# Reading an antibody interface with a DUF2147 protein

The target is a DUF2147 domain-containing protein from Bacteroidota, possibly just one domain of it, and the binder is an antibody Fv. Every structure and binding outcome here is predicted by computation, not measured.

Target sequence: MKKLFLAIFISGFSFQAIASFTDTLLTGTWKGTSICQIKSSPCHDEISVCHISKTDKEGIYRLIMNKMVNGVEEDMGVLDFTYDAVAGTLSYKDETHNAEWKFSIKGKTMDGTAIVKGQLYRIIKLTKEK

Starting design: VH: QVQLQESGPGLVAPSQSLSITCTVSGFSLSRATVNWVRQPPGKGLEWLGMILFGGTTSYNSALKSRLSISKDNSKSQVFLKMNSLHTDDTARYYCARQFFIPIDYWGQGTTVTVSS VL: DIVLTQSPASLSASVGETVTITCRASGNVYDDLAWYQQKQGKSPQLLVYYAEILEDGVPSRFSGSGSGTQYSLKINSLQPDDFGSYYCQHRRQNRYTFGGGTKLEIK

Backbone model:
């Protein structure tokens, strides 16, 4: 009874529930700050808006990473991020420019970094709005 | 090795339409934005428009009524169409990849001459 | 929309000299400014992005700087291969704008 119940529950419900929970957790609009870490740079603190949607590939999420300029979102670009369910992270690395974005997700908060050419460029803190 | 290559008609008559194809390799159009830029002879660079990887387009406001950008992700091709050509549309036309925000890789360009 | 005004429109300099090209924006462009080099008969090439970060393979004698509405590209120890045109560029609301260009001629 325990063995049969556990096997049926794990194979059928647990995997579907985990995938649905992850999609529900991540998809939506996340807003917060991106704080410059380079002092002698024209880099400045920004209000960040990130729109996350699922893709047809498990563990791959589409991120639209925008910033607010005079109350209006400025569309930057769209990137696909890899979600690591064990680490609880979303990450993207651009090998061409040695740039890396990495976010740690904890409930409705997302803490991350942008690293460009191996240097910490920004610390990013987002909260899910919906 | 990211590459973009433009292919166009060369010579086109005024009032007709221009069609240019950009073929890309070394990256996926399903994950990248492509821009179109032109340069008239002896002049500077003029941005024409872009297509986001999801298919949304944005155009130079002065040219918007004459421009159409589309793509076929499976063929790795981006298409530029410009209607109602004038002789001052004579230029070298580039397609270029967008790295997050800046444009990083450019095609070699194709020259289009609009002549009556 | 942001207008980018480059100066000078052209300049001549000798090999080994240091030159500065400026780009003035009609409004604050923050770090969203790039510089391109175009050698005669060639496609533009990205030199600098985020106002001051060099593209891979660009010699360290190039540097970008500035903030707000005032940006500069500095070229130390000019080489013969540096002649050509230079453009600044900004992106806002999925629209790109280029400066008018600066033609650099080597004496």
């Amino acid at each position: 009874m325990k063995k049969l119940f556990l096997a049926i529950f794990i194979s059928g419900f647990s995997f579907q529930a985990i995938a649905s929970f992850t999609d529900t957790l991540l998809t939506g609009t996340w807003k917060g700050t991106s704080i410059c870490q380079i002092k002698s740079s024209p880099c400045h603190d920004e209000i960040s808006v990130c729109h996350i949607s699922k893709t047809d590939k498990e563990g791959i999420y589409r991120l639209i990473m925008n910033k607010m300029v005079n109350g209006v979102e400025e569309d930057m670009g769209v990137l696909d991020f890899t979600y690591d369910a064990v680490a609880g992270t979303l990450s993207y690395k651009d090998e061409t420019h040695n740039a890396e974005w990495k976010f740690s997700i904890k409930g409705k908060t997302m803490d991350g970094t942008a690293i460009v050419k191996g240097q910490l460029y920004r610390i990013i803190k987002l909260t899910k709005e919906k | 090795q990211v590459q973009l290559q433009e292919s166009g008609p060369g010579l086109v008559a005024p009032s007709q339409s221009l069609s240019i194809t950009c073929t890309v390799s070394g990256f996926s159009l399903s994950r990248a934005t492509v821009n179109w830029v032109r340069q008239p002879p002896g002049k500077g660079l003029e941005w024409l428009g872009m297509i986001l990887f999801g298919g949304t387009t944005s155009y130079n406001s002065a040219l918007k009524s004459r421009l159409s950008i589309s793509k076929d992700n499976s063929k790795s091709q981006v298409f530029l169409k410009m209607n109602s050509l004038h002789t001052d549309d004579t230029a070298r036309y580039y397609c270029a990849r967008q790295f997050f925000i800046p444009i990083d890789y450019w095609g070699q360009g194709t020259t289009v001459t609009v002549s009556s | 929309d942001i207008v980018l005004t480059q100066s000078p429109a052209s300049l001549s300099a000798s090999v080994g000299e240091t030159v500065t090209i400026t780009c003035r924006a009609s409004g604050n462009v923050y770090d969203d400014l790039a510089w391109y080099q175009q050698k005669q008969g060639k496609s533009p090439q990205l030199l600098v992005y985020y106002a001051e970060i060099l593209e891979d393979g660009v010699p360290s004698r190039f540097s970008g700087s500035g903030s707000g509405t005032q940006y500069s590209l500095k070229i130390n120890s000019l080489q013969p291969d540096d002649f050509g045109s230079y453009y600044c560029q900004h992106r806002r609301q999925n629209r790109y704008t280029f400066g008018g260009g600066t033609k650099l001629e080597i004496k």

Residues are numbered sequentially along each chain, not by an antibody convention.

In the starting model, heavy-chain Phe100 in CDR-H3 rests against target Met65, Met76, Leu79 and Trp101. Heavy-chain Phe53 lies on target Val78, and heavy-chain Arg31 pairs with target Asp80. The light chain's CDR-L1 and CDR-L2 cover the target loop from Ser41 to His44, while its CDR-L3 reaches the strand at target Asp75.

Each round modifies the parent sequence, meaning the best design so far, and is compared with it.

## Round 1: light-chain Ala51Arg and Asn94Gln

These swaps are predicted to destabilize the complex severely. In the parent, light-chain Ala51 sits against target Pro42, and light-chain Asn94 only grazes target Asp75. The variant cannot be placed reliably, so its contacts are unknown. A long arginine may crowd the proline, but this pair cannot separate the two effects.

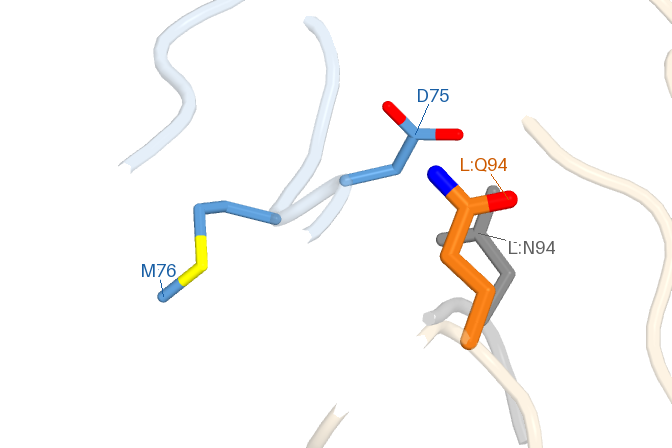
Light-chain Asn94Gln, overlaid on the parent's pose near target Asp75 and Met76, with the old side chain gray, the new one orange and target residues blue. Dashes in these pictures mark polar contacts in a single prediction; some don't hold up in repeat predictions, and the text doesn't count them.

## Round 2: light-chain Asp31Leu and Arg91Asn

Computed binding goes down sharply, and no dependable pose emerges. In the parent, light-chain Asp31 contacts target Pro42 and Cys43, hydrogen-bonds to Tyr121 and forms a salt bridge with Arg122. Leucine can make neither polar bond, which may outweigh any relief from removing a negative charge near target Glu46. Asparagine may also be too short to keep light-chain Arg91's hydrogen bond to the target Asp75 backbone.

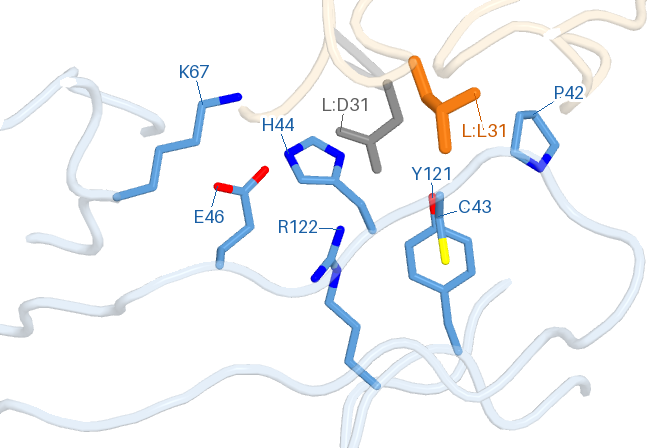
Light-chain Asp31Leu among target Pro42, Cys43, Glu46, Tyr121 and Arg122.

## Round 3: heavy-chain Phe100Ile and light-chain Asp31Thr

Predicted affinity is far lower, and the binding position is uncertain. Isoleucine offers less surface than phenylalanine to the hydrophobic patch around target Leu79 and Trp101. Threonine can hydrogen-bond, but lacks the charge to pair with target Arg122. Either loss could be responsible.

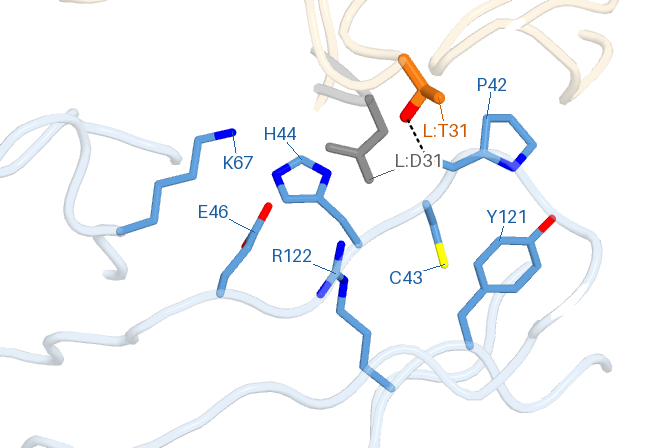
Light-chain Asp31Thr near target Pro42, Cys43, Tyr121 and Arg122.

## Round 4: light-chain Ala51Arg

On its own, this swap is predicted to destabilize the complex greatly. With no trustworthy pose, the reason must be inferred: alanine's methyl group fits against target Pro42, where a large, charged side chain probably has no room. This swap could account for round 1, so light-chain Asn94Gln remains unjudged.

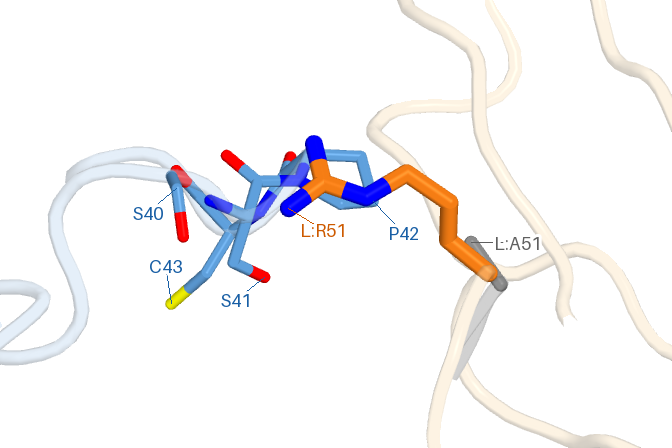
Light-chain Ala51Arg, overlaid on the parent's pose beside target Ser40, Ser41, Pro42 and Cys43.

## Round 5: heavy-chain Phe100Trp

The swap is predicted to stabilize the complex, and the variant becomes the parent sequence. Tryptophan keeps the contact with target Trp101, exchanges Met65, Met76 and Leu79 for His97 and Ala99, and hydrogen-bonds to Asp94. Its indole combines a broad ring with an NH donor, which plausibly suits a hydrophobic patch edged by an acid. Next door, heavy-chain Ile101 shifts from target Met76 to His97, while light-chain Tyr49 loses contact with that histidine.

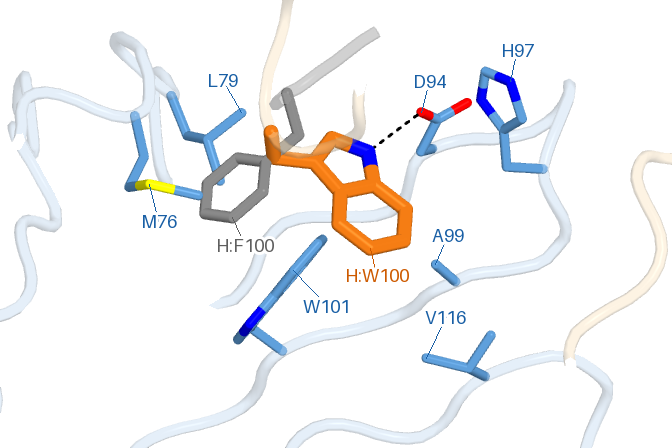
Heavy-chain Phe100Trp with target Met76, Leu79, Asp94, His97, Ala99 and Trp101.

## Round 6: heavy-chain Trp100Leu and light-chain Glu52Tyr

Predicted affinity is lower. Leucine lies against target Leu79, Asp94 and Trp101, and its backbone bonds to that of Met76, but the Asp94 hydrogen bond and the His97 and Ala99 contacts disappear. On the light chain, Tyr52 gains contact with target Tyr121 and gives up glutamate's hydrogen bond to Ser41. Losing the indole is a likely cost, though the tyrosine may contribute.

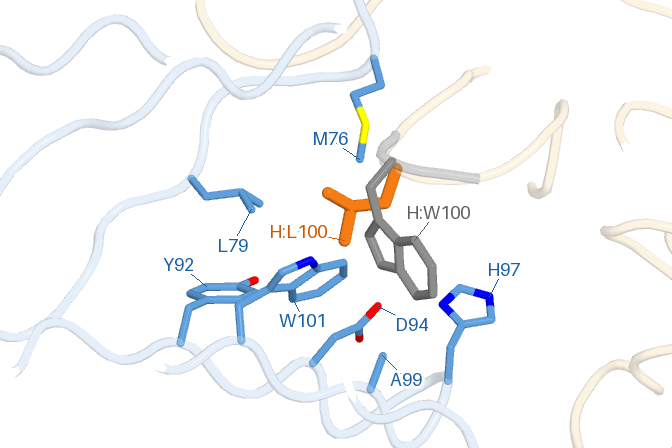
Heavy-chain Trp100Leu with target Met76, Leu79, Asp94, His97 and Trp101.

## Round 7: heavy-chain Phe99Met and light-chain Asn94Lys

Computed binding goes down. Heavy-chain Phe99 rests on target Leu79 in the current parent, whereas the flexible methionine merely brushes Met76, Gly77 and Val78. Light-chain Lys94 forms a salt bridge with target Asp75, but light-chain Arg91 loses its bond to that residue's backbone. The new charge pair apparently does not repay these losses.

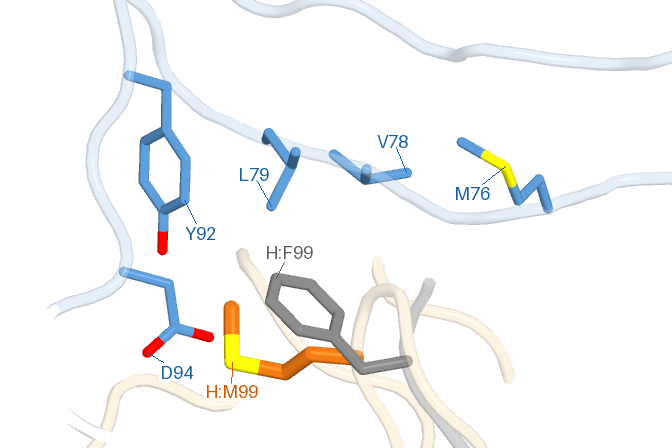
Heavy-chain Phe99Met near target Met76, Val78 and Leu79.

## Round 8: heavy-chain Ser30Asn and light-chain Arg92Gly

Predicted affinity is essentially unchanged, so the parent sequence stays. Before and after, heavy-chain position 30 only skims target Arg62, and light-chain position 92 only skims target Glu74. Both seem peripheral: an arginine near an acid need not be forming a useful salt bridge.

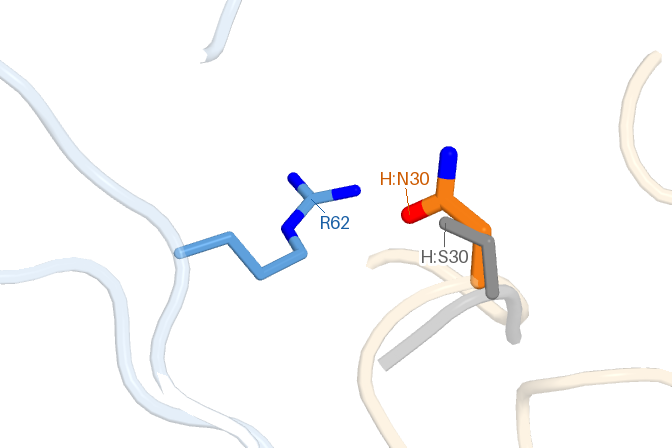
Heavy-chain Ser30Asn beside target Arg62.

## Round 9: light-chain Ala51Ser and Gln93Lys

The pair is predicted to destabilize the complex substantially. Light-chain Ser51 touches target Pro42 only lightly, as alanine does in this parent. Light-chain Lys93 keeps the backbone hydrogen bond to target Glu74 and also lies against that residue. These contacts do not explain the drop, and neither swap can be singled out.

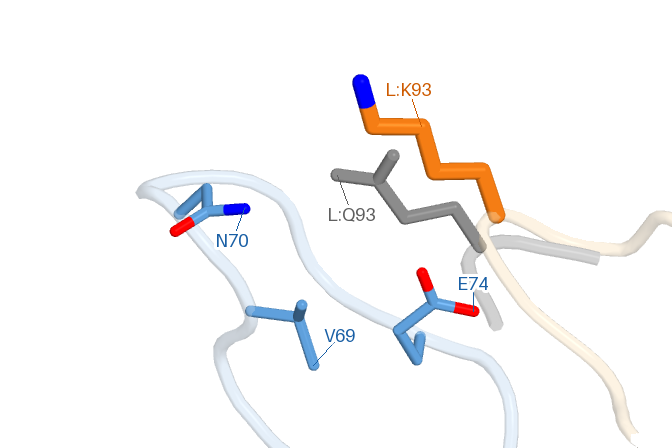
Light-chain Gln93Lys near target Val69, Asn70 and Glu74.

## Round 10: heavy-chain Arg31Ile and light-chain Tyr30Gly

Computed binding goes up, and both swaps enter the parent sequence. Heavy-chain Ile31 gives up the salt bridge to target Asp80 and sits loosely by Arg62, Val78 and Asp80. Light-chain Gly30 loses the ring that leaned on target His44.

The direct contacts do not explain the gain. Smaller side chains may let the Fv settle differently, since heavy-chain Phe99 now reaches target Tyr92 and heavy-chain Trp100 reaches target Leu79. Removing a positive charge near target Arg62 might also help.

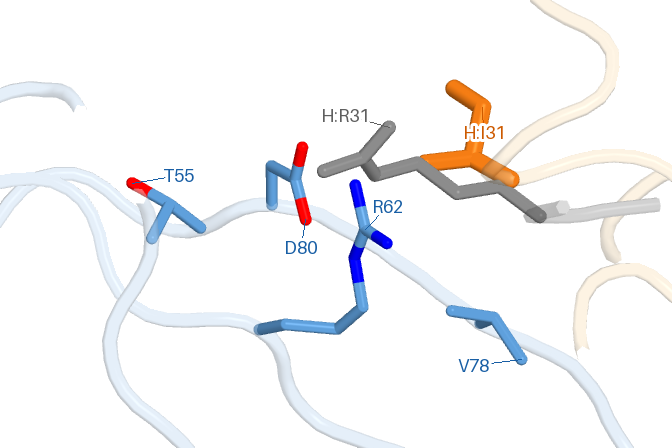
Heavy-chain Arg31Ile with target Arg62, Val78 and Asp80.

## Round 11: light-chain Arg91Lys and Gln93Leu

Predicted affinity is higher, and both swaps are carried forward. Light-chain Lys91 keeps the hydrogen bond to the target Asp75 backbone and adds salt bridges to Glu74 and Asp75. Light-chain Leu93 keeps its backbone bond to target Glu74 and adds a nonpolar contact with Val69.

Heavy-chain Gln98 and light-chain Asn94 also gain hydrogen bonds to this acidic strand, although light-chain Asp31 loses its salt bridge to target Arg122. Matching both the acids and the nearby valine probably helps, but the credit cannot be divided.

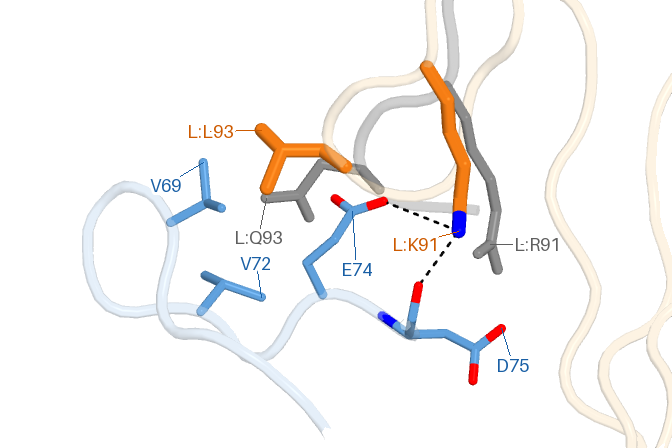
Light-chain Gln93Leu and Arg91Lys with target Val69, Val72, Glu74 and Asp75.

## Round 12: heavy-chain Trp100Phe and light-chain Tyr50Phe

Together these swaps are predicted to destabilize the complex. Heavy-chain Phe100 lies against target Met65, Met76, Gly77 and Trp101, without the Asp94 hydrogen bond or the His97 and Ala99 contacts. Light-chain Phe50 sits more firmly on target Tyr121 than tyrosine does, and salt bridges to target Arg122 and Lys117 return elsewhere. Given round 5, the missing indole is the likelier cause.

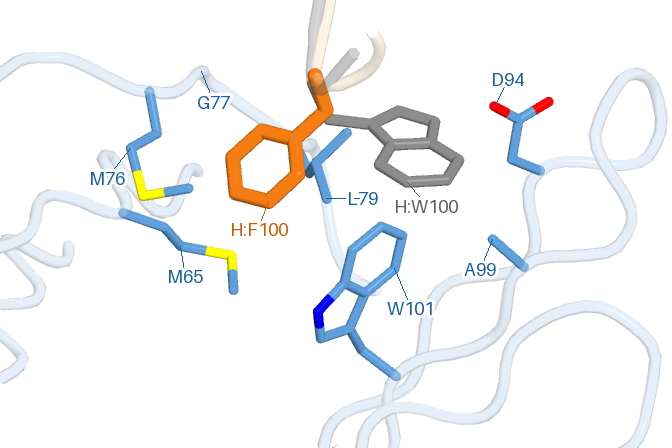
Heavy-chain Trp100Phe with target Met65, Met76, Gly77, Asp94 and Trp101.

## Round 13: heavy-chain Phe99Tyr

Computed binding holds about level, and the swap is not kept. The ring still rests on target Leu79, and the added hydroxyl hydrogen-bonds to target Tyr92. That bond may only repay the cost of taking the hydroxyl out of water.

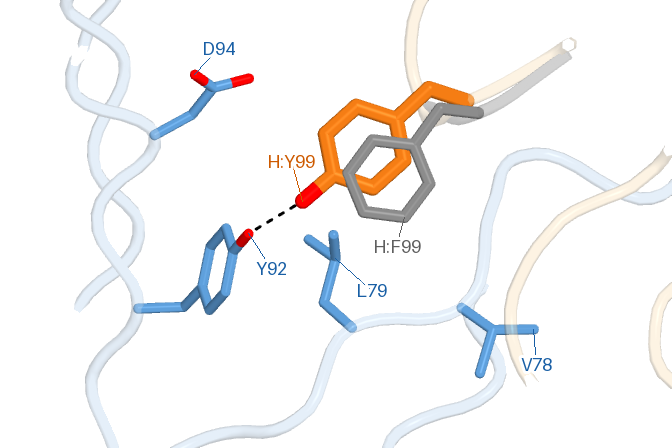
Heavy-chain Phe99Tyr near target Val78, Leu79, Tyr92 and Asp94.

## Round 14: heavy-chain Gln98Arg and Phe99Tyr

Predicted affinity stays about the same, leaving the parent sequence in place. Heavy-chain Tyr99 repeats its contacts with target Leu79 and Tyr92. Heavy-chain Arg98 turns glutamine's hydrogen bond with target Asp75 into a salt bridge and bonds to the Met76 backbone. Because light-chain Lys91 already pairs with Asp75 in the parent, a second positive charge may add little.

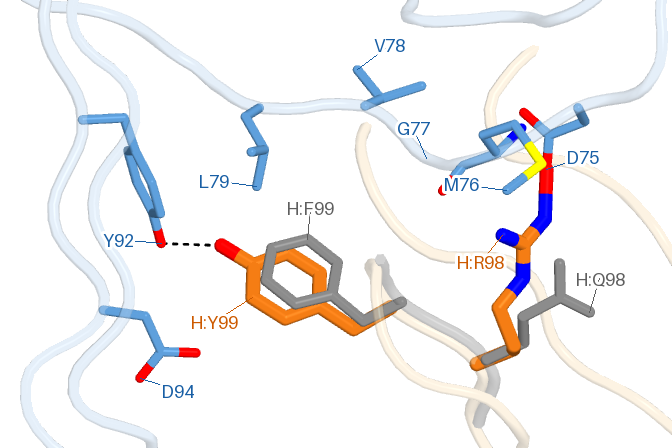
Heavy-chain Phe99Tyr and Gln98Arg with target Asp75, Met76, Leu79 and Tyr92.

## Round 15: heavy-chain Phe99Tyr and light-chain Arg92Tyr

The complex is predicted to be about as stable as before, and neither swap is kept. Heavy-chain Tyr99 again meets target Leu79 and Tyr92. Light-chain Tyr92 lies on target Val69 and hydrogen-bonds to Asn70, where arginine only grazes Val69 and Glu74. As in round 8, this light-chain position appears tolerant.

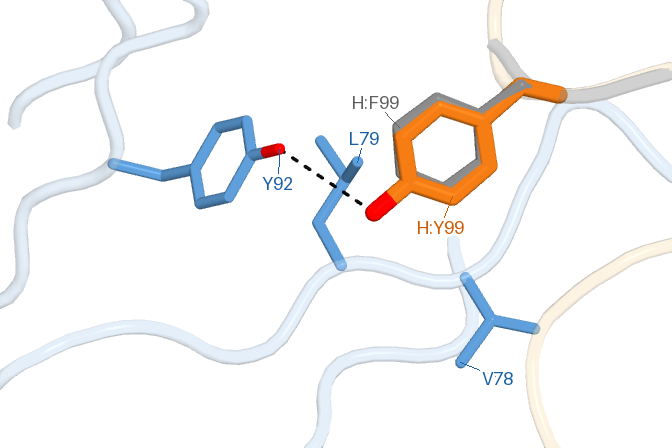
Heavy-chain Phe99Tyr beside target Val78, Leu79 and Tyr92.

## What this target wants from a binder

The best design comes from round 11. It carries heavy-chain Arg31Ile and Phe100Trp with light-chain Tyr30Gly, Arg91Lys and Gln93Leu. Its interface is modelled confidently, and its predicted affinity is far higher than that of the starting design.

Final design: VH: QVQLQESGPGLVAPSQSLSITCTVSGFSLSIATVNWVRQPPGKGLEWLGMILFGGTTSYNSALKSRLSISKDNSKSQVFLKMNSLHTDDTARYYCARQFWIPIDYWGQGTTVTVSS VL: DIVLTQSPASLSASVGETVTITCRASGNVGDDLAWYQQKQGKSPQLLVYYAEILEDGVPSRFSGSGSGTQYSLKINSLQPDDFGSYYCQHKRLNRYTFGGGTKLEIK

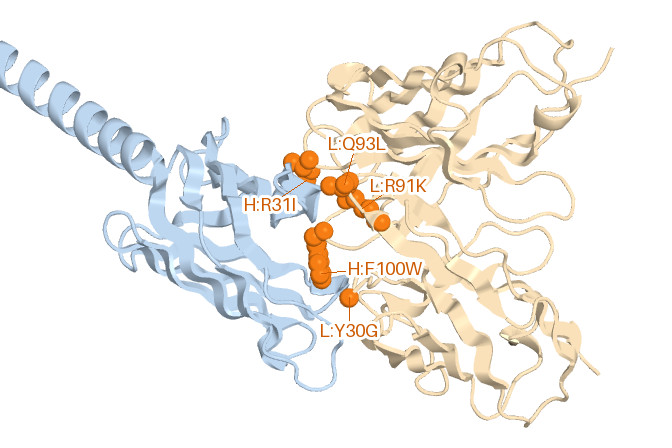
The whole final complex, with the target pale blue, the binder pale orange and side chains that differ from the start as orange spheres.

The predictions favor tryptophan at heavy-chain 100, bonding to target Asp94 and resting against His97, Ala99 and Trp101. This is the only gain traced to a single swap. Beside it, either phenylalanine or tyrosine at heavy-chain 99 covers target Leu79.

Along the acidic strand, they favor lysine at light-chain 91 for target Glu74 and Asp75, together with leucine at light-chain 93 for Val69. They also favor the pairing of glycine at light-chain 30 with isoleucine at heavy-chain 31, which contacts target Arg62 and Val78 in the final model.

At the target's Pro42 loop, the predictions support keeping alanine at light-chain 51 and aspartate at light-chain 31, although the aspartate is only ever replaced alongside another swap. They argue against arginine at light-chain 51 and against giving up the heavy-chain tryptophan. Extra polar contacts from heavy-chain 98 and 99 or light-chain 92 bring no clear predicted gain.